Client: One tryptophan stands out at this site, in a loop of the target, a sigma-70 family RNA polymerase sigma factor from Streptomyces. An 88-residue minibinder is placed against that loop and the helices around it.
Target sequence: MSRSLRSSLMFIREVITMVGSGQRGPGGDQHRGEHASHRFALSGVDAGAVQAYAAFCRDYAQVYRRYAGAVTGDAAVGRTLADAALQELGAQWSHALRSADPCALGWVLLRAATAFRRTSTVRSLQCALRPQEVDALVLHYRVGLSAARAGSAMGVSAGVFDLLRHDALRKAARLDWGLNMPRGIAV
Starting binder sequence: NDEIRDLIRRARRLIRKAEREGNRRLARELRRILRALERILRRREDDDDDDRDDFREALRDLRDLLEEADNGDIEALIQAAIVLALLA
The tryptophan is W177. What meets it, and what surrounds it?

Consultant: Binder I74 and I78, on helix 4, pack on W177. Further along that helix, I82, V83 and L86 cover a greasy patch including target L137, Y141, L169 and A172. At the other end of the site, the binder's loop and helix 3 supply D54, F55, E57 and D61, which meet target R66, R142 to A147, H140 and R165. The structures and binding effects discussed here are all computed inferences; none is a measurement. A mutant becomes the working design only if it is predicted to bind better; otherwise the next one starts from the same working design.

Client: Take D54→F, E57→D and L86→M together. Does this mutant give better affinity for the target than the working design has?

Consultant: No, poorer affinity is predicted. D54 forms a salt bridge with target R66; F54 only packs against R66 and L145. E57 packs on target S146 and its side chain hydrogen-bonds to the backbone of A147, but the shorter D57 has only slight contact with H140 and S146. M86 keeps L86's contacts with L137 and Y141 and its backbone hydrogen bond to R142. The lost charge pairing at R66 is a likely cost, though the three substitutions can't be separated.

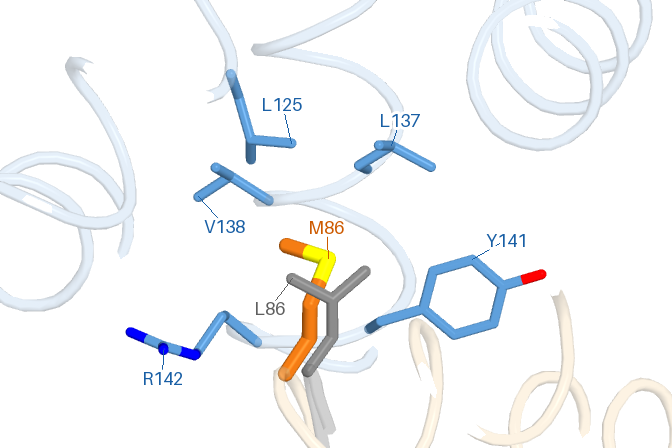
Close-up of L86→M, with the old side chain gray, the new one orange and target residues L125, L137, V138, Y141 and R142 blue. Dashes in these pictures mark polar contacts in a single prediction; the text follows the consensus of the predictions, so the two can differ.

Client: Next, F55→L in the loop with I78→V on helix 4. Is this mutant likely to gain or lose affinity?

Consultant: Likely to lose a great deal, by the prediction. F55 packs on target R142, V143 and G144 and shares a backbone-to-backbone hydrogen bond with G144. L55 keeps only faint contact there. V78 still packs on A173 but trades W177 for D176. The whole pose shifts, and E57 loses S146 and A147, while D54 gains contact with G144. Losing the phenylalanine's broad contact probably hurts, but I78→V may contribute.

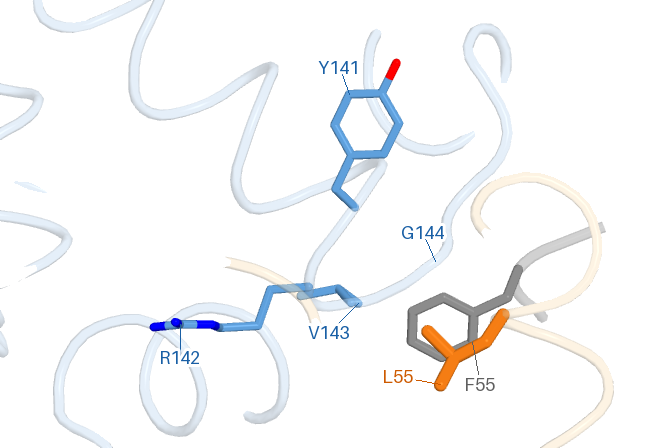
Close-up of F55→L beside target Y141, R142, V143 and G144.

Client: I need a binder at least as good as the working design. Does E29→R with F55→I clear that bar?

Consultant: No, it is predicted to fall far short. Position 29, on helix 2, has no steady target contact before or after. I55 has none either, so everything F55 does at R142, V143 and G144 is gone. The pose shifts again: D54 loses its salt bridge with target R66, and E57 loses S146 and A147. Q79 gains A173. Isoleucine lacks the aromatic ring, which may be why the loop lets go.

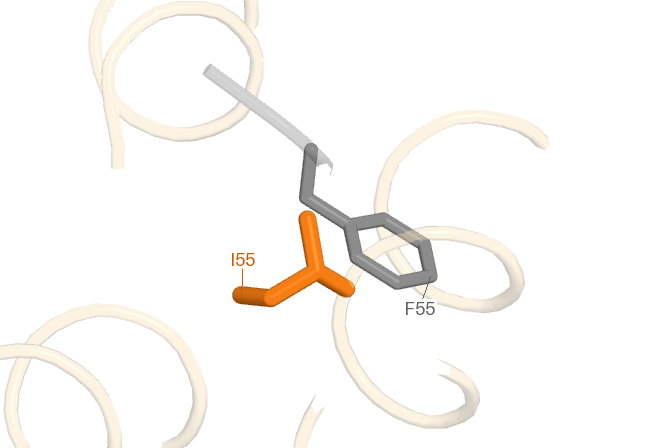
Close-up of F55→I, with the old binder laid onto the new pose and no target residue near enough to be drawn.

Client: Now three on helix 4: E75→Y, Q79→L and V83→R. Which direction does predicted affinity move?

Consultant: Downward, and steeply. E75 only grazes target R170, A173 and R174, Q79 packs on L169, and V83 packs on Y141 and L169. The mutant has no dependable predicted placement, so its new contacts can't be read. A charged arginine is probably a poor replacement for valine against greasy L169, but the other two changes share the blame.

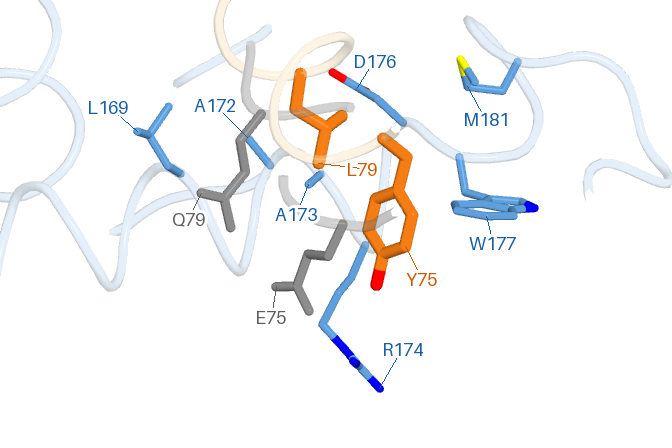
Close-up of E75→Y and Q79→L, laid onto the earlier pose, near target L169, A172, A173, R174, D176, W177 and M181.

Client: Tighter or looser binding after E57→L, I78→V and L86→D?

Consultant: Much looser, as modelled. The working design has E57 on S146 and A147, I78 on A173 and W177, and L86 on L137 and Y141, with L86's backbone bonded to R142. No reliable pose emerges to show what replaces them. An acid at 86 would probably sit badly against target L137, but no single change can be singled out.

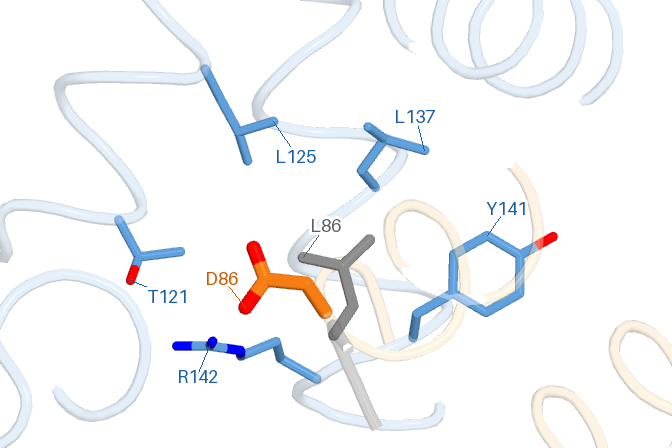
Close-up of L86→D, laid onto the earlier pose, near target T121, L125, L137, Y141 and R142.

Client: Does E57→D with V83→A and L86→A give better affinity than the working design has?

Consultant: No, much poorer affinity is predicted. V83 and L86 together cover target Y141, L169 and L137, and E57 holds S146 and A147. The mutant's placement is too uncertain to trace. Alanine is much smaller than valine or leucine, so two such cuts probably strip away greasy contact; the shortened acid may add to the loss.

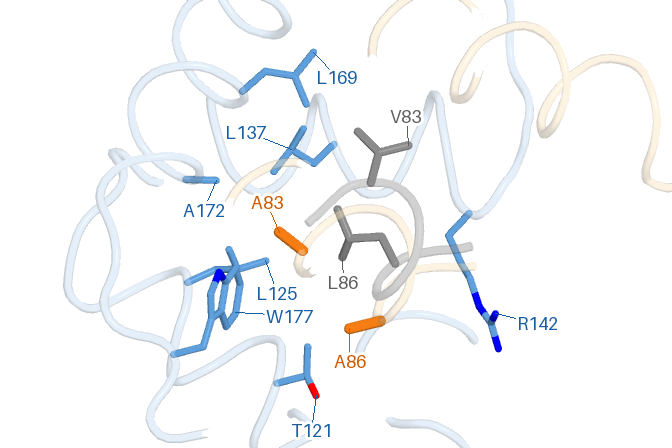
Close-up of V83→A and L86→A near target T121, L125, L137, R142, L169, A172 and W177.

Client: What about F55→S, E75→M and L86→Y? Likely to gain or lose affinity?

Consultant: Likely to lose, and heavily, in the prediction. F55 and L86 are both major contacts, one at R142 to G144 and the other at L137 and Y141; E75 contributes little. Again the model settles on no trustworthy pose. Serine is small and polar, so it probably recovers little of F55's packing, but the share due to tyrosine at 86 is unknown.

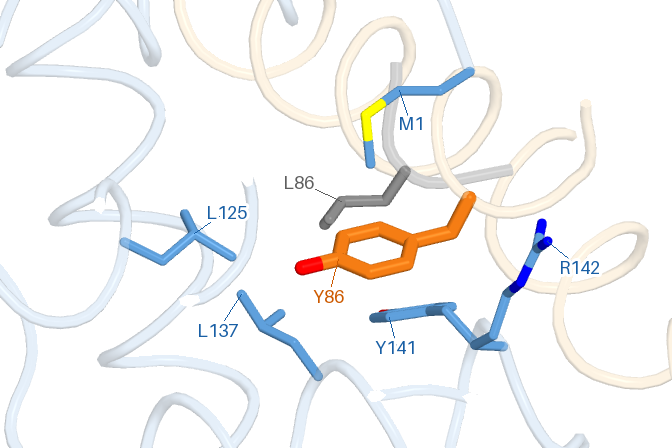
Close-up of L86→Y near target M1, L125, L137, Y141 and R142.

Client: And G72→A, in a loop, with L86→F? Does that mutant at least match the working design?

Consultant: No, it is expected to fall well short. G72 has no steady target contact, while L86 packs on L137 and Y141. The mutant's interface can't be resolved. Phenylalanine is greasy like leucine but bulkier, so it may not fit; equally, G72→A could disturb the loop, and the contacts don't decide between them.

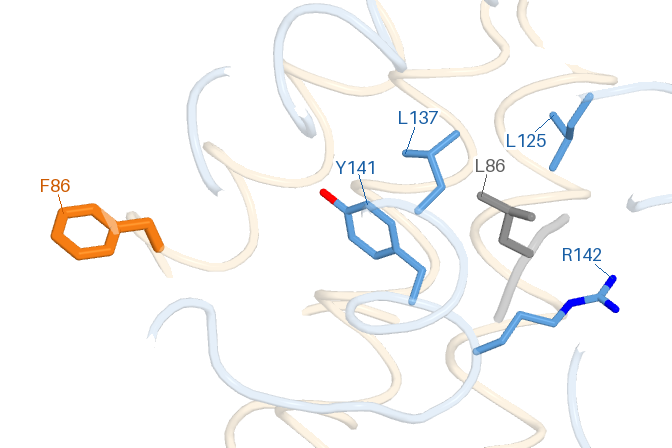
Close-up of L86→F, laid onto the earlier pose, near target L125, L137, Y141 and R142.

Client: Consider V83→I with A88→L, at the binder's very end. Which way does affinity move?

Consultant: Upward, by prediction, so this mutant becomes the working design. I83 keeps V83's packing on target Y141 and L169. A88 touches nothing steadily, whereas L88 packs on I185. E57 also gains contact with H140. Added greasy surface at both positions is a plausible reason, though the two aren't tested apart.

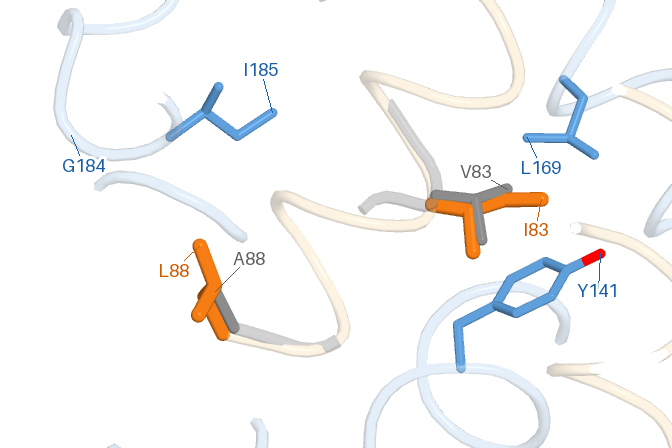
Close-up of V83→I and A88→L near target Y141, L169, G184 and I185.

Client: On top of those two, R32→Q on helix 2, with I78→K and I82→V on helix 4. Tighter or looser?

Consultant: Tighter, as computed, and all three are carried forward. R32 packs on target A186 but sits near R183, a like charge; Q32 instead hydrogen-bonds to N180. K78 keeps I78's contact with A173 and adds a salt bridge with D176. V82 retains I82's contacts with L169, A172, A173 and W177. A36, A81 and L84 now pack on L179. Better charge matching at 32 and 78 probably helps, though the shares are unknown.

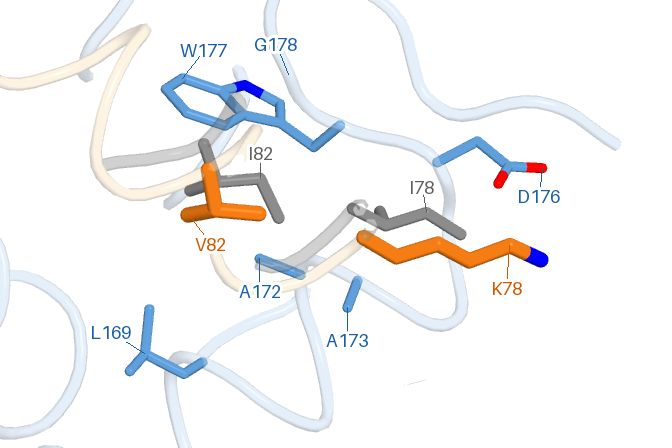
Close-up of I78→K and I82→V near target L169, A172, A173, D176, W177 and G178.

Client: Against that new working design, does D53→E, A69→V and A85→T give better affinity?

Consultant: No, about equal affinity is predicted, and the working design stays. Positions 53 and 69 have no steady target contact either way. On helix 4, A85 packs on W177 and G178, while T85 packs on N180. Q32's bond to N180, A36's contact with L179 and K78's salt bridge with D176 all disappear. Those losses would lead one to expect a drop in predicted affinity, so the contacts don't explain the result.

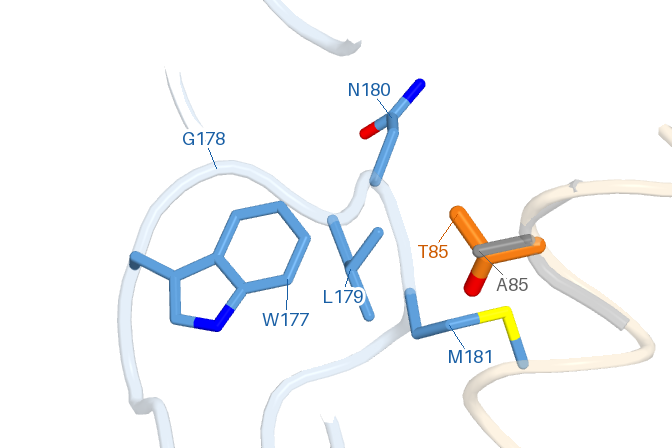
Close-up of A85→T near target W177, G178, L179, N180 and M181.

Client: K78→R, L84→F and L87→V, all on helix 4. Likely to gain or lose affinity?

Consultant: Likely to lose a lot, the model suggests. R78 keeps the positive charge and the contact with A173, yet loses the salt bridge with target D176. F84 loses L84's packing on L179. V87, like L87, has only light contact with Y141, now with R142 too. The pose shifts; A58 gains H140, but Q32 loses N180, A36 loses L179 and E57 loses H140. The broken pairing with D176 is one likely cost among several.

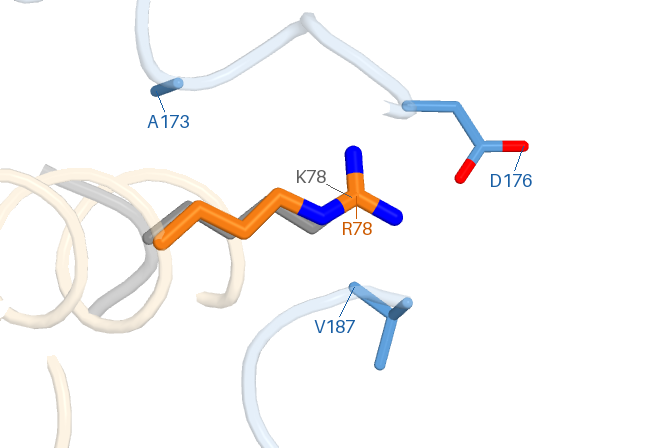
Close-up of K78→R near target A173, D176 and V187.

Client: Does F55→Y with A58→P and D61→S clear the bar set by the working design?

Consultant: No, it is predicted to fall short. Y55 only grazes R142, losing F55's contacts with V143 and G144. P58 still packs on Y141, as A58 does. S61 also stays on Y141 but gives up D61's hydrogen bonds to H140 and Y141 and its salt bridge with R165. E57 loses S146 and A147, and A36 loses L179; L87 gains a backbone hydrogen bond to R142. Serine has no charge to pair with R165, a probable part of the loss.

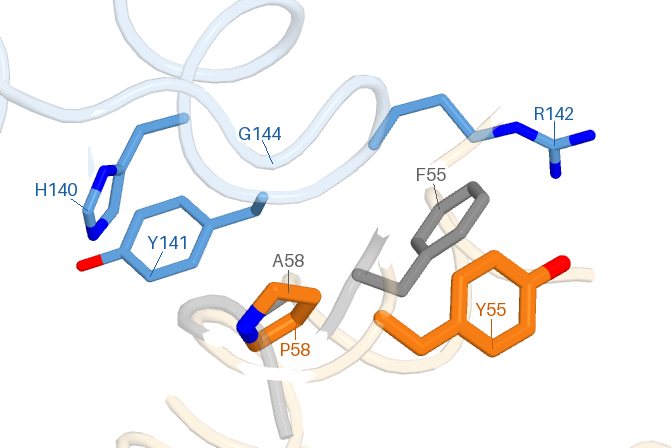
Close-up of F55→Y and A58→P, with the old binder laid onto the new pose, near target H140, Y141, R142 and G144.

Client: Q32→D, E57→A and I83→Q. Which direction?

Consultant: Sharply downward, in the prediction. Q32 bonds to N180, E57 reaches H140, S146 and A147, and I83 packs on Y141 and L169. No credible pose shows what the new side chains do. Polar glutamine is probably a poor match for greasy L169, but alanine at 57 also gives up a charged, hydrogen-bonding side chain.

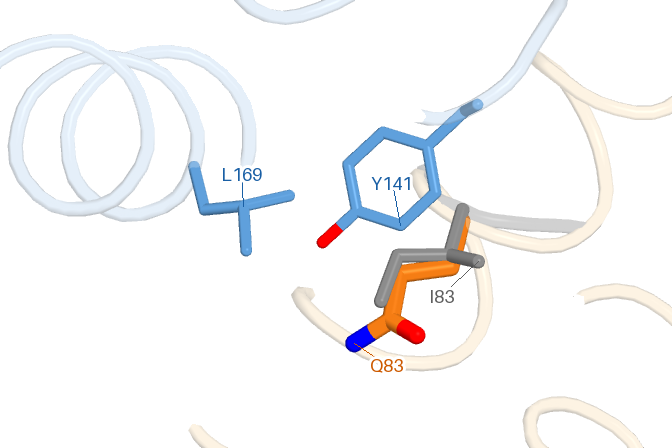
Close-up of I83→Q near target Y141 and L169.

Client: R60→E on helix 3, with A85→T again. Tighter or looser?

Consultant: Neither, really; the model expects affinity to hold, and the working design is unchanged. Position 60 has no steady target contact before or after. T85 keeps W177 but loses G178, and Q32 loses its bond to N180. Why that loss costs nothing visible isn't clear from the contacts.

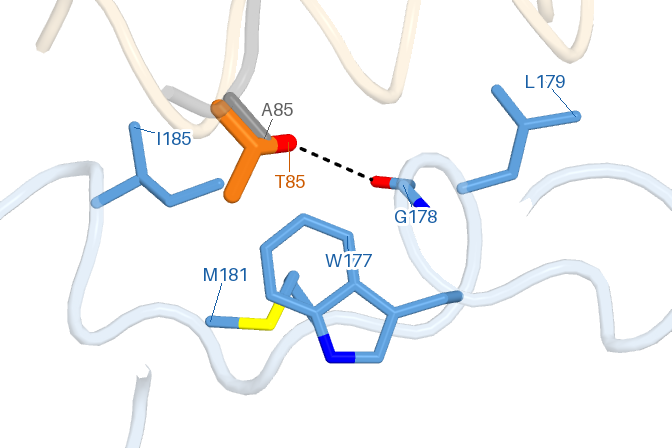
Close-up of A85→T near target W177, G178, L179, M181 and I185.

Client: Does F55→G with L86→M improve on the working design's affinity?

Consultant: No, poorer affinity is predicted. G55 has no steady target contact, so F55's hold on R142, V143 and G144 is lost, and E57 loses its bond to A147's backbone. M86 keeps L86's contacts with L137, Y141, R142 and W177, adds V138 and gains a backbone hydrogen bond to R142. Glycine has no side chain to pack with, so position 55 is the likelier source of the loss.

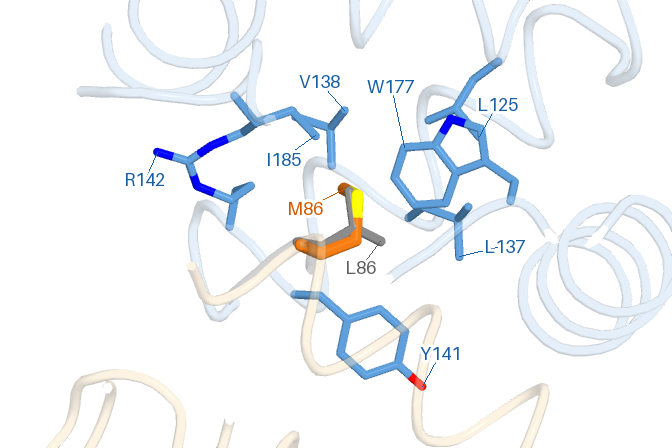
Close-up of L86→M near target L125, L137, V138, Y141, R142, W177 and I185.

Client: I33→W on helix 2, with I83→M. Gain or loss?

Consultant: A large loss is likely, according to the prediction. I33 only brushes L179, and W33 has no steady contact. M83 still packs on Y141 and L169. Q32 switches from N180 to R183, A85 gains M181, A36 loses L179 and E57 loses H140. These modest changes don't account for so large a drop.

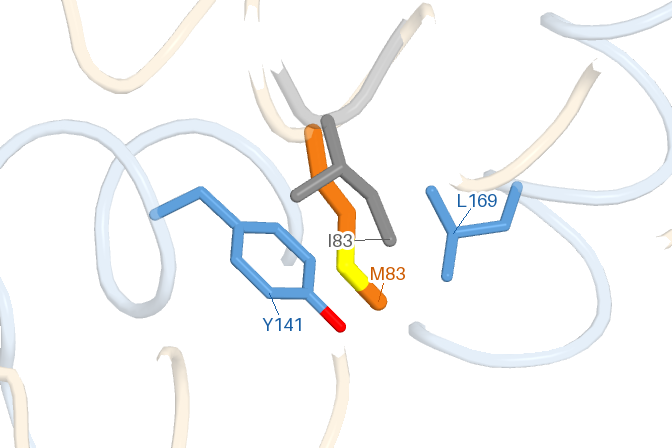
Close-up of I83→M near target Y141 and L169.

Client: Q32→R, K78→I and I83→V. Is this at least as good as the working design?

Consultant: No, it is predicted to fall short. R32 swaps the bond to N180 for packing on L179 and a hydrogen bond to its backbone. I78 keeps A173 but loses the salt bridge with D176. V83 still packs on Y141 and L169. A36 loses L179, E57 loses H140, and D61 no longer packs on Y141. Losing the charge pair at D176 is a likely factor, not an isolated one.

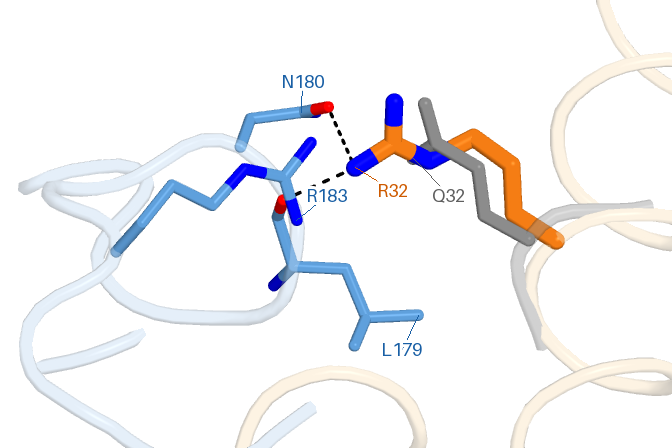
Close-up of Q32→R near target L179, N180 and R183.

Client: So which design comes out on top?

Consultant: The working design carrying R32→Q, I78→K, I82→V, V83→I and A88→L. It is predicted to bind far better than the starting design.
Final binder sequence: NDEIRDLIRRARRLIRKAEREGNRRLARELRQILRALERILRRREDDDDDDRDDFREALRDLRDLLEEADNGDIEALKQAAVILALLL

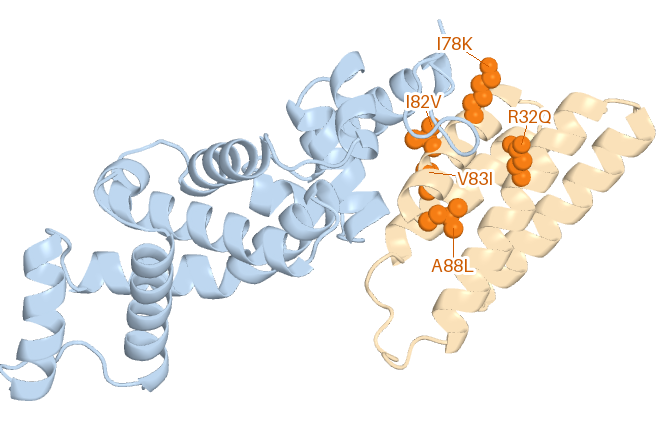
The whole final complex, target pale blue and binder pale orange, with side chains that differ from the start as orange spheres.

Client: What does this target want from a binder?

Consultant: The predictions favor two anchored ends. In the loop, keep F55 against target R142, V143 and G144: leucine, isoleucine, serine, tyrosine and glycine are all predicted to do worse, though always alongside other changes. Keep acids nearby: D54 for R66, D61 for R165, and E57 for S146 and A147. Aspartate, leucine and alanine at 57 all appear in mutants with poorer predicted affinity.

On helix 4, positions 82, 83 and 86 need greasy side chains against L137, Y141, L169 and W177. Isoleucine is the best supported choice at 83, and leucine at 86. Methionine keeps the contacts at both, so its penalty is less certain. At 78, lysine suits A173 and D176 together; arginine and isoleucine lose the salt bridge. At 32, neutral glutamine is favored near N180 and R183. Position 85 appears to tolerate alanine or threonine.

Avoid charged or strongly polar side chains on the greasy patch, and avoid trimming it to alanine. Since every mutant combines substitutions, these are leanings to test one at a time.